User: The target is protein GrpE from Streptosporangium: MSDPLEWEGTAAGPPAGPPAEPSEGQTTDRAADRAAGQGADRSAGRAGGPATGAETGAEAAAEAEAAGLRDRVAELEDRWKRALADLDNLRKRVSRDAERVRLEEQVRAAGEWLPVLDNLERALEHAEGDPASLAEGLRAVLQQGLTVLAHLGFPRRDDTWETFDPARHEAVAAVPREDVPAGTVVAVVRPGYGDGERQLRPAQVVVSKAE

The starting design is a 74-residue minibinder: SPKEFLKAFRKEFDEVKAELLKLYDNLVNDPDADKDSESYKEFKNASENAIFHMNKMEPILEHMEKLEEIFEKL

Where do they meet?

Advisor: The binder's two helices lie along a mostly helical stretch of GrpE, from V94 to L152, so residues numbered 94 and above here are the target's, and the rest are the binder's. The site mixes hydrophobic residues, such as W113 and V116, with charged ones, such as R102 and E112. All structures and effects on binding described here are computed predictions, not laboratory measurements.

User: What does F9I do?

Advisor: Predicted binding is improved, making this the best design so far. On helix 1, isoleucine rests against target V148 and L152, as phenylalanine does. The smaller hydrophobic side chain may fit more comfortably, though these contacts alone don't explain the gain.

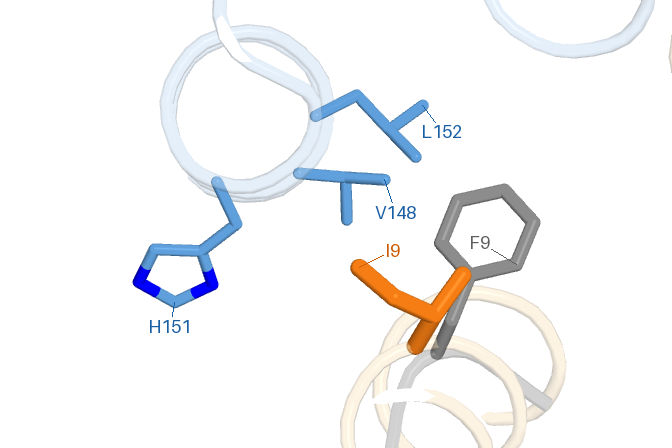
F9I beside target V148, H151 and L152, with the old side chain gray, the new one orange and target residues blue. Here and below, any dashes link polar atoms that lie close in one sampled model; the text follows the consensus of the predictions, so the two can differ.

User: Building on that, what about S39N+F71D?

Advisor: The modelled interface deteriorates, so the pair is dropped. On helix 2, N39 hydrogen-bonds to target H126, whose backbone S39 engages. D71 gives up phenylalanine's packing against target A98 and R102, and binder L74 leaves V94. That loosened end is a plausible cause, but neither mutation is tested alone.

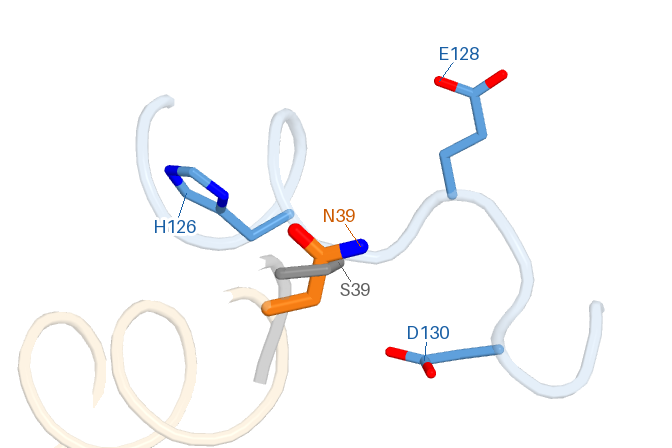
S39N beside target H126, E128 and D130.

User: And I9W+A50R?

Advisor: Predicted binding is sharply reduced, and the binder cannot be reliably placed. I9 normally meets target V148 and L152, while A50 faces V116. A bulky indole or a long, charged arginine could disrupt these hydrophobic spots. Neither is kept.

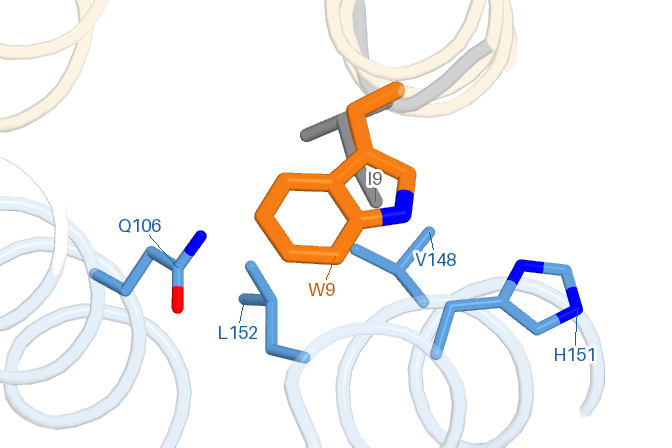
I9W overlaid on the earlier pose, near target Q106, V148, H151 and L152.

User: How does N45S fare?

Advisor: Predicted binding is essentially unchanged, and N45 stays. Either side chain only grazes target R122 from helix 2, suggesting a peripheral position.

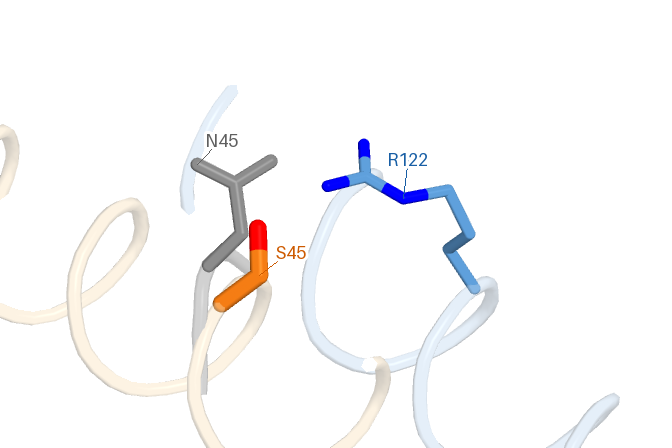
N45S beside target R122.

User: What happens with F43H?

Advisor: The modelled interface deteriorates badly, leaving no dependable pose. F43, on helix 2, nestles against target A123, L134 and L138. Histidine retains a ring but is more polar, which probably suits this nonpolar patch poorly. The mutation is discarded.

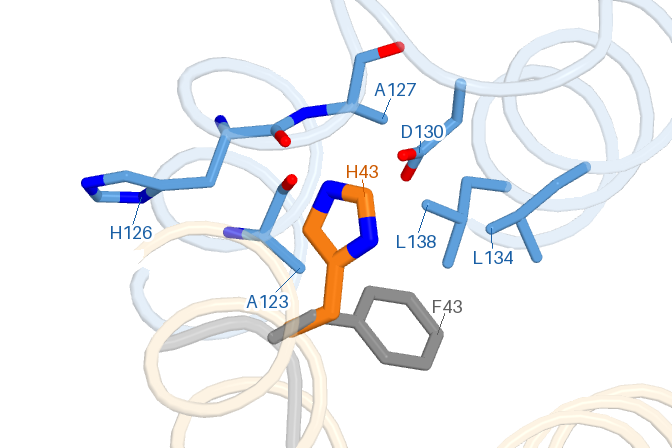
F43H overlaid on the earlier pose, near target A123, L134 and L138.

User: And M57E?

Advisor: Predicted binding is greatly reduced, with the binder's placement uncertain, so M57 stays. This helix 2 methionine lies against target E112 and W113. Glutamate would put a negative charge beside both an acid and an aromatic surface, likely trading packing for repulsion.

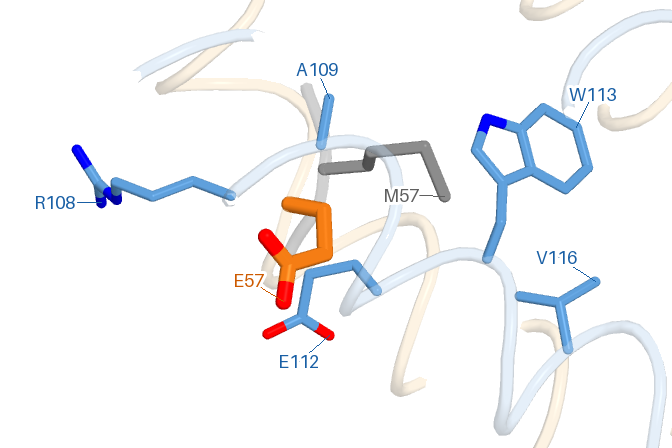
M57E overlaid on the earlier pose, near target A109, E112 and W113.

User: What does the step S39A+H53S give?

Advisor: A large reduction in predicted binding, so both are set aside. A39 cannot make serine's hydrogen bond to the target H126 backbone. Midway along helix 2, H53 hydrogen-bonds to target E112 and leans on P115, whereas the short S53 scarcely reaches them. Either loss could matter.

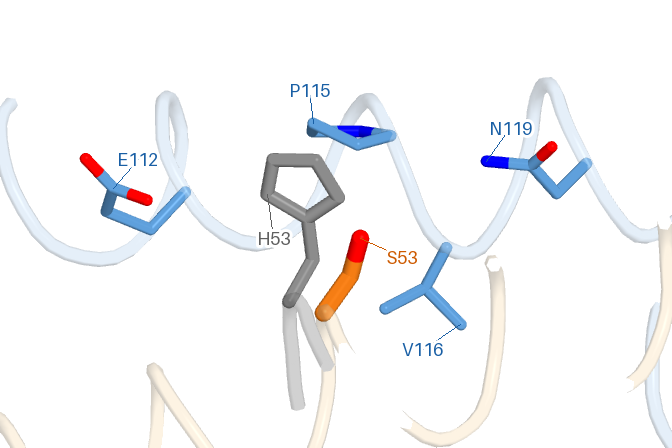
H53S beside target E112, P115, V116 and N119.

User: How about K56H+E68W?

Advisor: The modelled interface deteriorates severely, and no trustworthy pose emerges. Both original helix 2 residues form salt bridges, K56 with target E112 and E68 with target R102. Mostly neutral histidine and uncharged tryptophan would presumably forfeit that attraction. The originals remain.

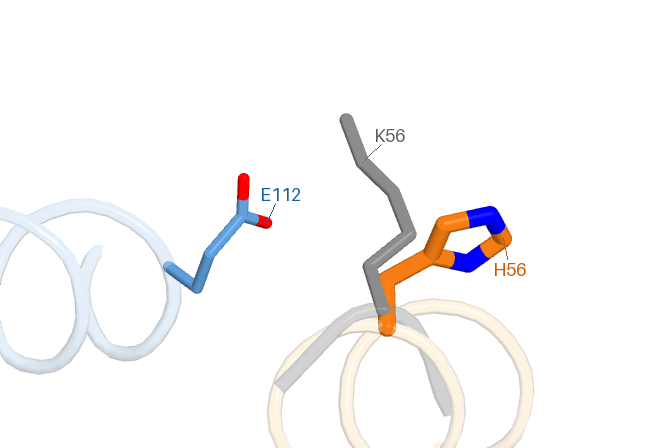
K56H overlaid on the earlier pose, near target E112.

User: And E42F+H53E?

Advisor: Predicted binding is much reduced, and the pair is not kept. On helix 2, F42 extends glutamate's contact with target H126 to R122 and A123, but binder S39 loses its hydrogen bond. E53 touches target P115 and V116 yet lacks histidine's hydrogen bond to E112, which it may repel. The added packing apparently cannot compensate.

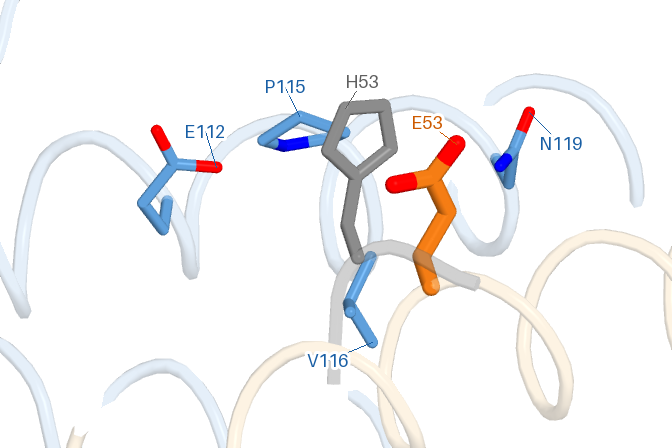
H53E beside target E112, P115, V116 and N119.

User: What comes of L23I+M54Q?

Advisor: The modelled interface deteriorates greatly, without a reliable pose, so neither carries forward. L23 on helix 1 sits against target G137 and L138, and M54 on helix 2 covers W113 and V116. A polar amide on that hydrophobic surface may be costly, although isoleucine's different branching could also contribute.

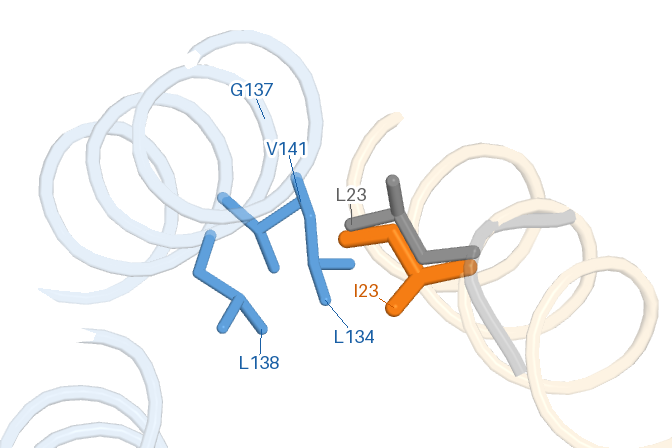
L23I overlaid on the earlier pose, near target L134, G137, L138 and V141.

User: What about A8M+A46Y?

Advisor: The modelled interface improves, and both join F9I in the best design so far. On helix 1, A8 has no stable partner, while M8 reaches target H151. On helix 2, Y46 keeps alanine's contacts with target N119, R122 and A123 and adds H126. Elsewhere, binder E12 trades packing on V148 for a hydrogen bond to H151. The longer side chains plausibly cover unused surface, but this step cannot divide the credit.

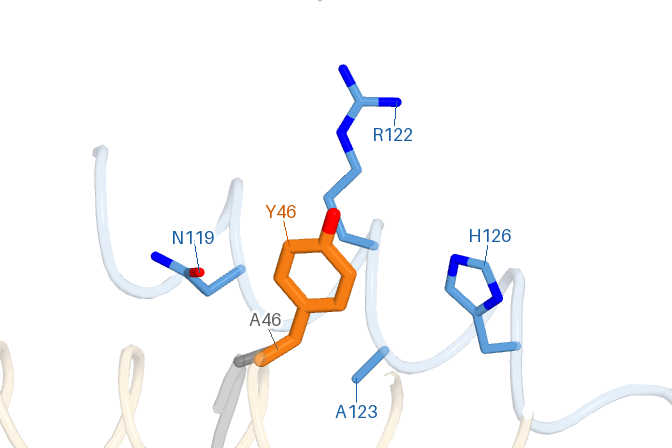
A46Y beside target N119, R122, A123 and H126.

User: And A50V+H63R?

Advisor: Predicted binding is strongly reduced, so both are dropped. V50 adds target N119 to alanine's contact with L120, possibly crowding a close approach. Further along helix 2, R63 replaces histidine's hydrogen bond to target E105 with a salt bridge, but also brings positive charge near target R108. Crowding, repulsion or both may be responsible.

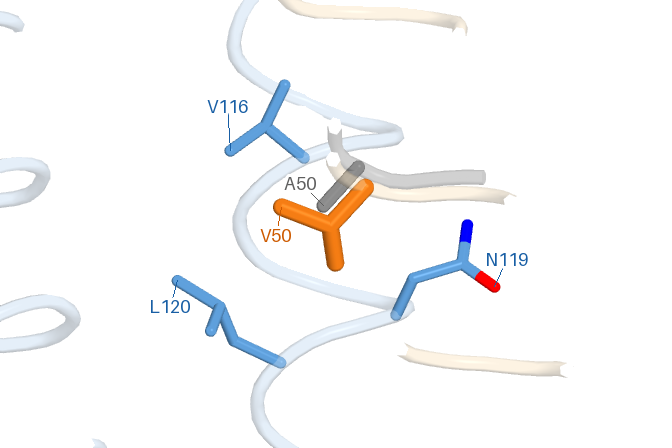
A50V beside target V116, N119 and L120.

User: How does F43I+M57V fare?

Advisor: Predicted binding is improved, and this becomes the best design so far. I43 keeps target L134 while exchanging A123 and L138 for H126 and A127. V57 holds on to target E112 and W113 but lets go of A109. Unlike the histidine and glutamate tried earlier, both replacements are nonpolar, suggesting that hydrophobic character matters more than size here. Their separate effects are unknown.

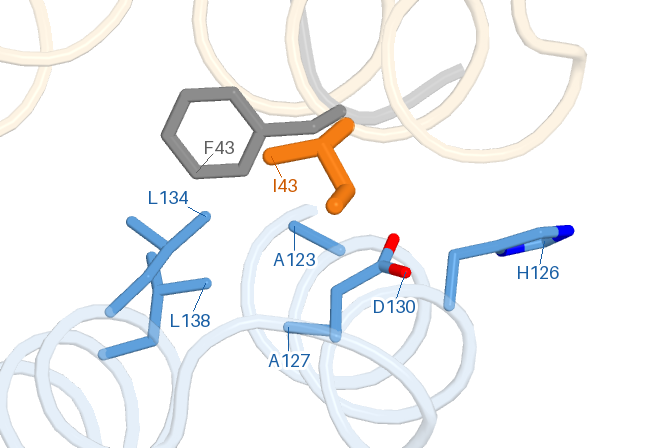
F43I beside target A123, H126, A127, L134 and L138.

User: What does L74F do?

Advisor: The modelled interface holds about steady, so L74 stays. At the binder's tail, either residue touches target V94, and the ring seems to offer nothing extra.

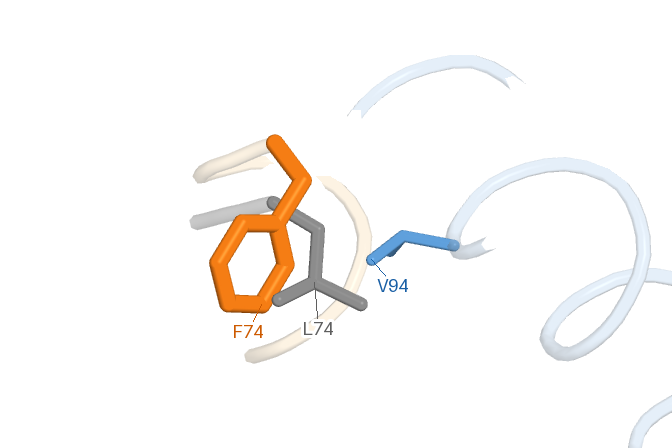
L74F beside target V94.

User: And E42N+Y46A?

Advisor: Predicted binding is roughly unchanged, and the pair is not adopted. N42 meets target H126 just as glutamate does. A46 retains target R122 and A123 but loses N119 and H126. Tyrosine therefore looks dispensable in this setting, unless E42N offsets its removal.

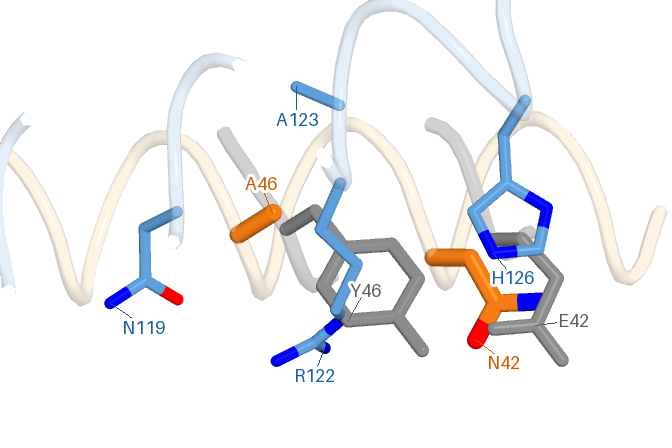
E42N+Y46A beside target N119, R122, A123 and H126.

User: Which design comes out best overall?

Advisor: The one carrying A8M+F9I+F43I+A46Y+M57V. Its predicted binding is greatly improved over the start, and its interface is modelled with confidence.

Its sequence is: SPKEFLKMIRKEFDEVKAELLKLYDNLVNDPDADKDSESYKEIKNYSENAIFHMNKVEPILEHMEKLEEIFEKL

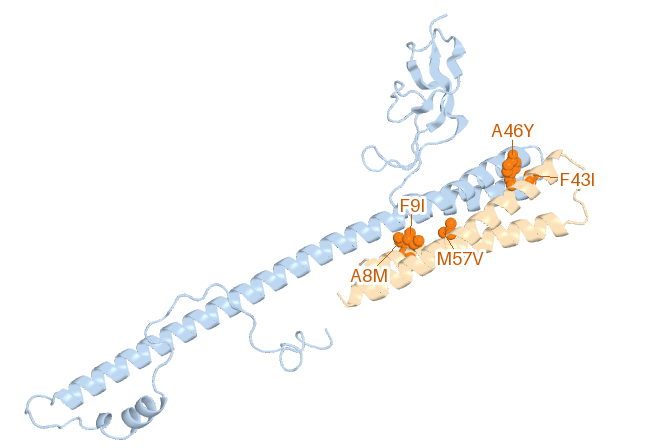
The whole final complex, with the target pale blue, the binder pale orange and side chains that differ from the start as orange spheres.

User: So what does this target want from a binder?

Advisor: The predictions favor a hydrophobic face of moderately sized side chains: binder I9 against target H151 and L152, I43 against L134, and M54 and V57 against W113. Binder M8, L23 and F71 extend that face, while position 50 appears best left as alanine.

They also favor matched polar partners: binder H53 and K56 for target E112, H63 for E105, E68 for R102, and a hydrogen-bonding serine at 39. Most of these preferences are inferred from paired mutations. Binder positions 45 and 74, and probably 46, leave some freedom.

The changes to avoid, by these predictions, are polar replacements at 43 and 57, and probably at 54 and 71. Extra bulk at 9 or 50, an acid facing target E112, arginine near target R108 and removal of the existing salt bridges also look unfavorable.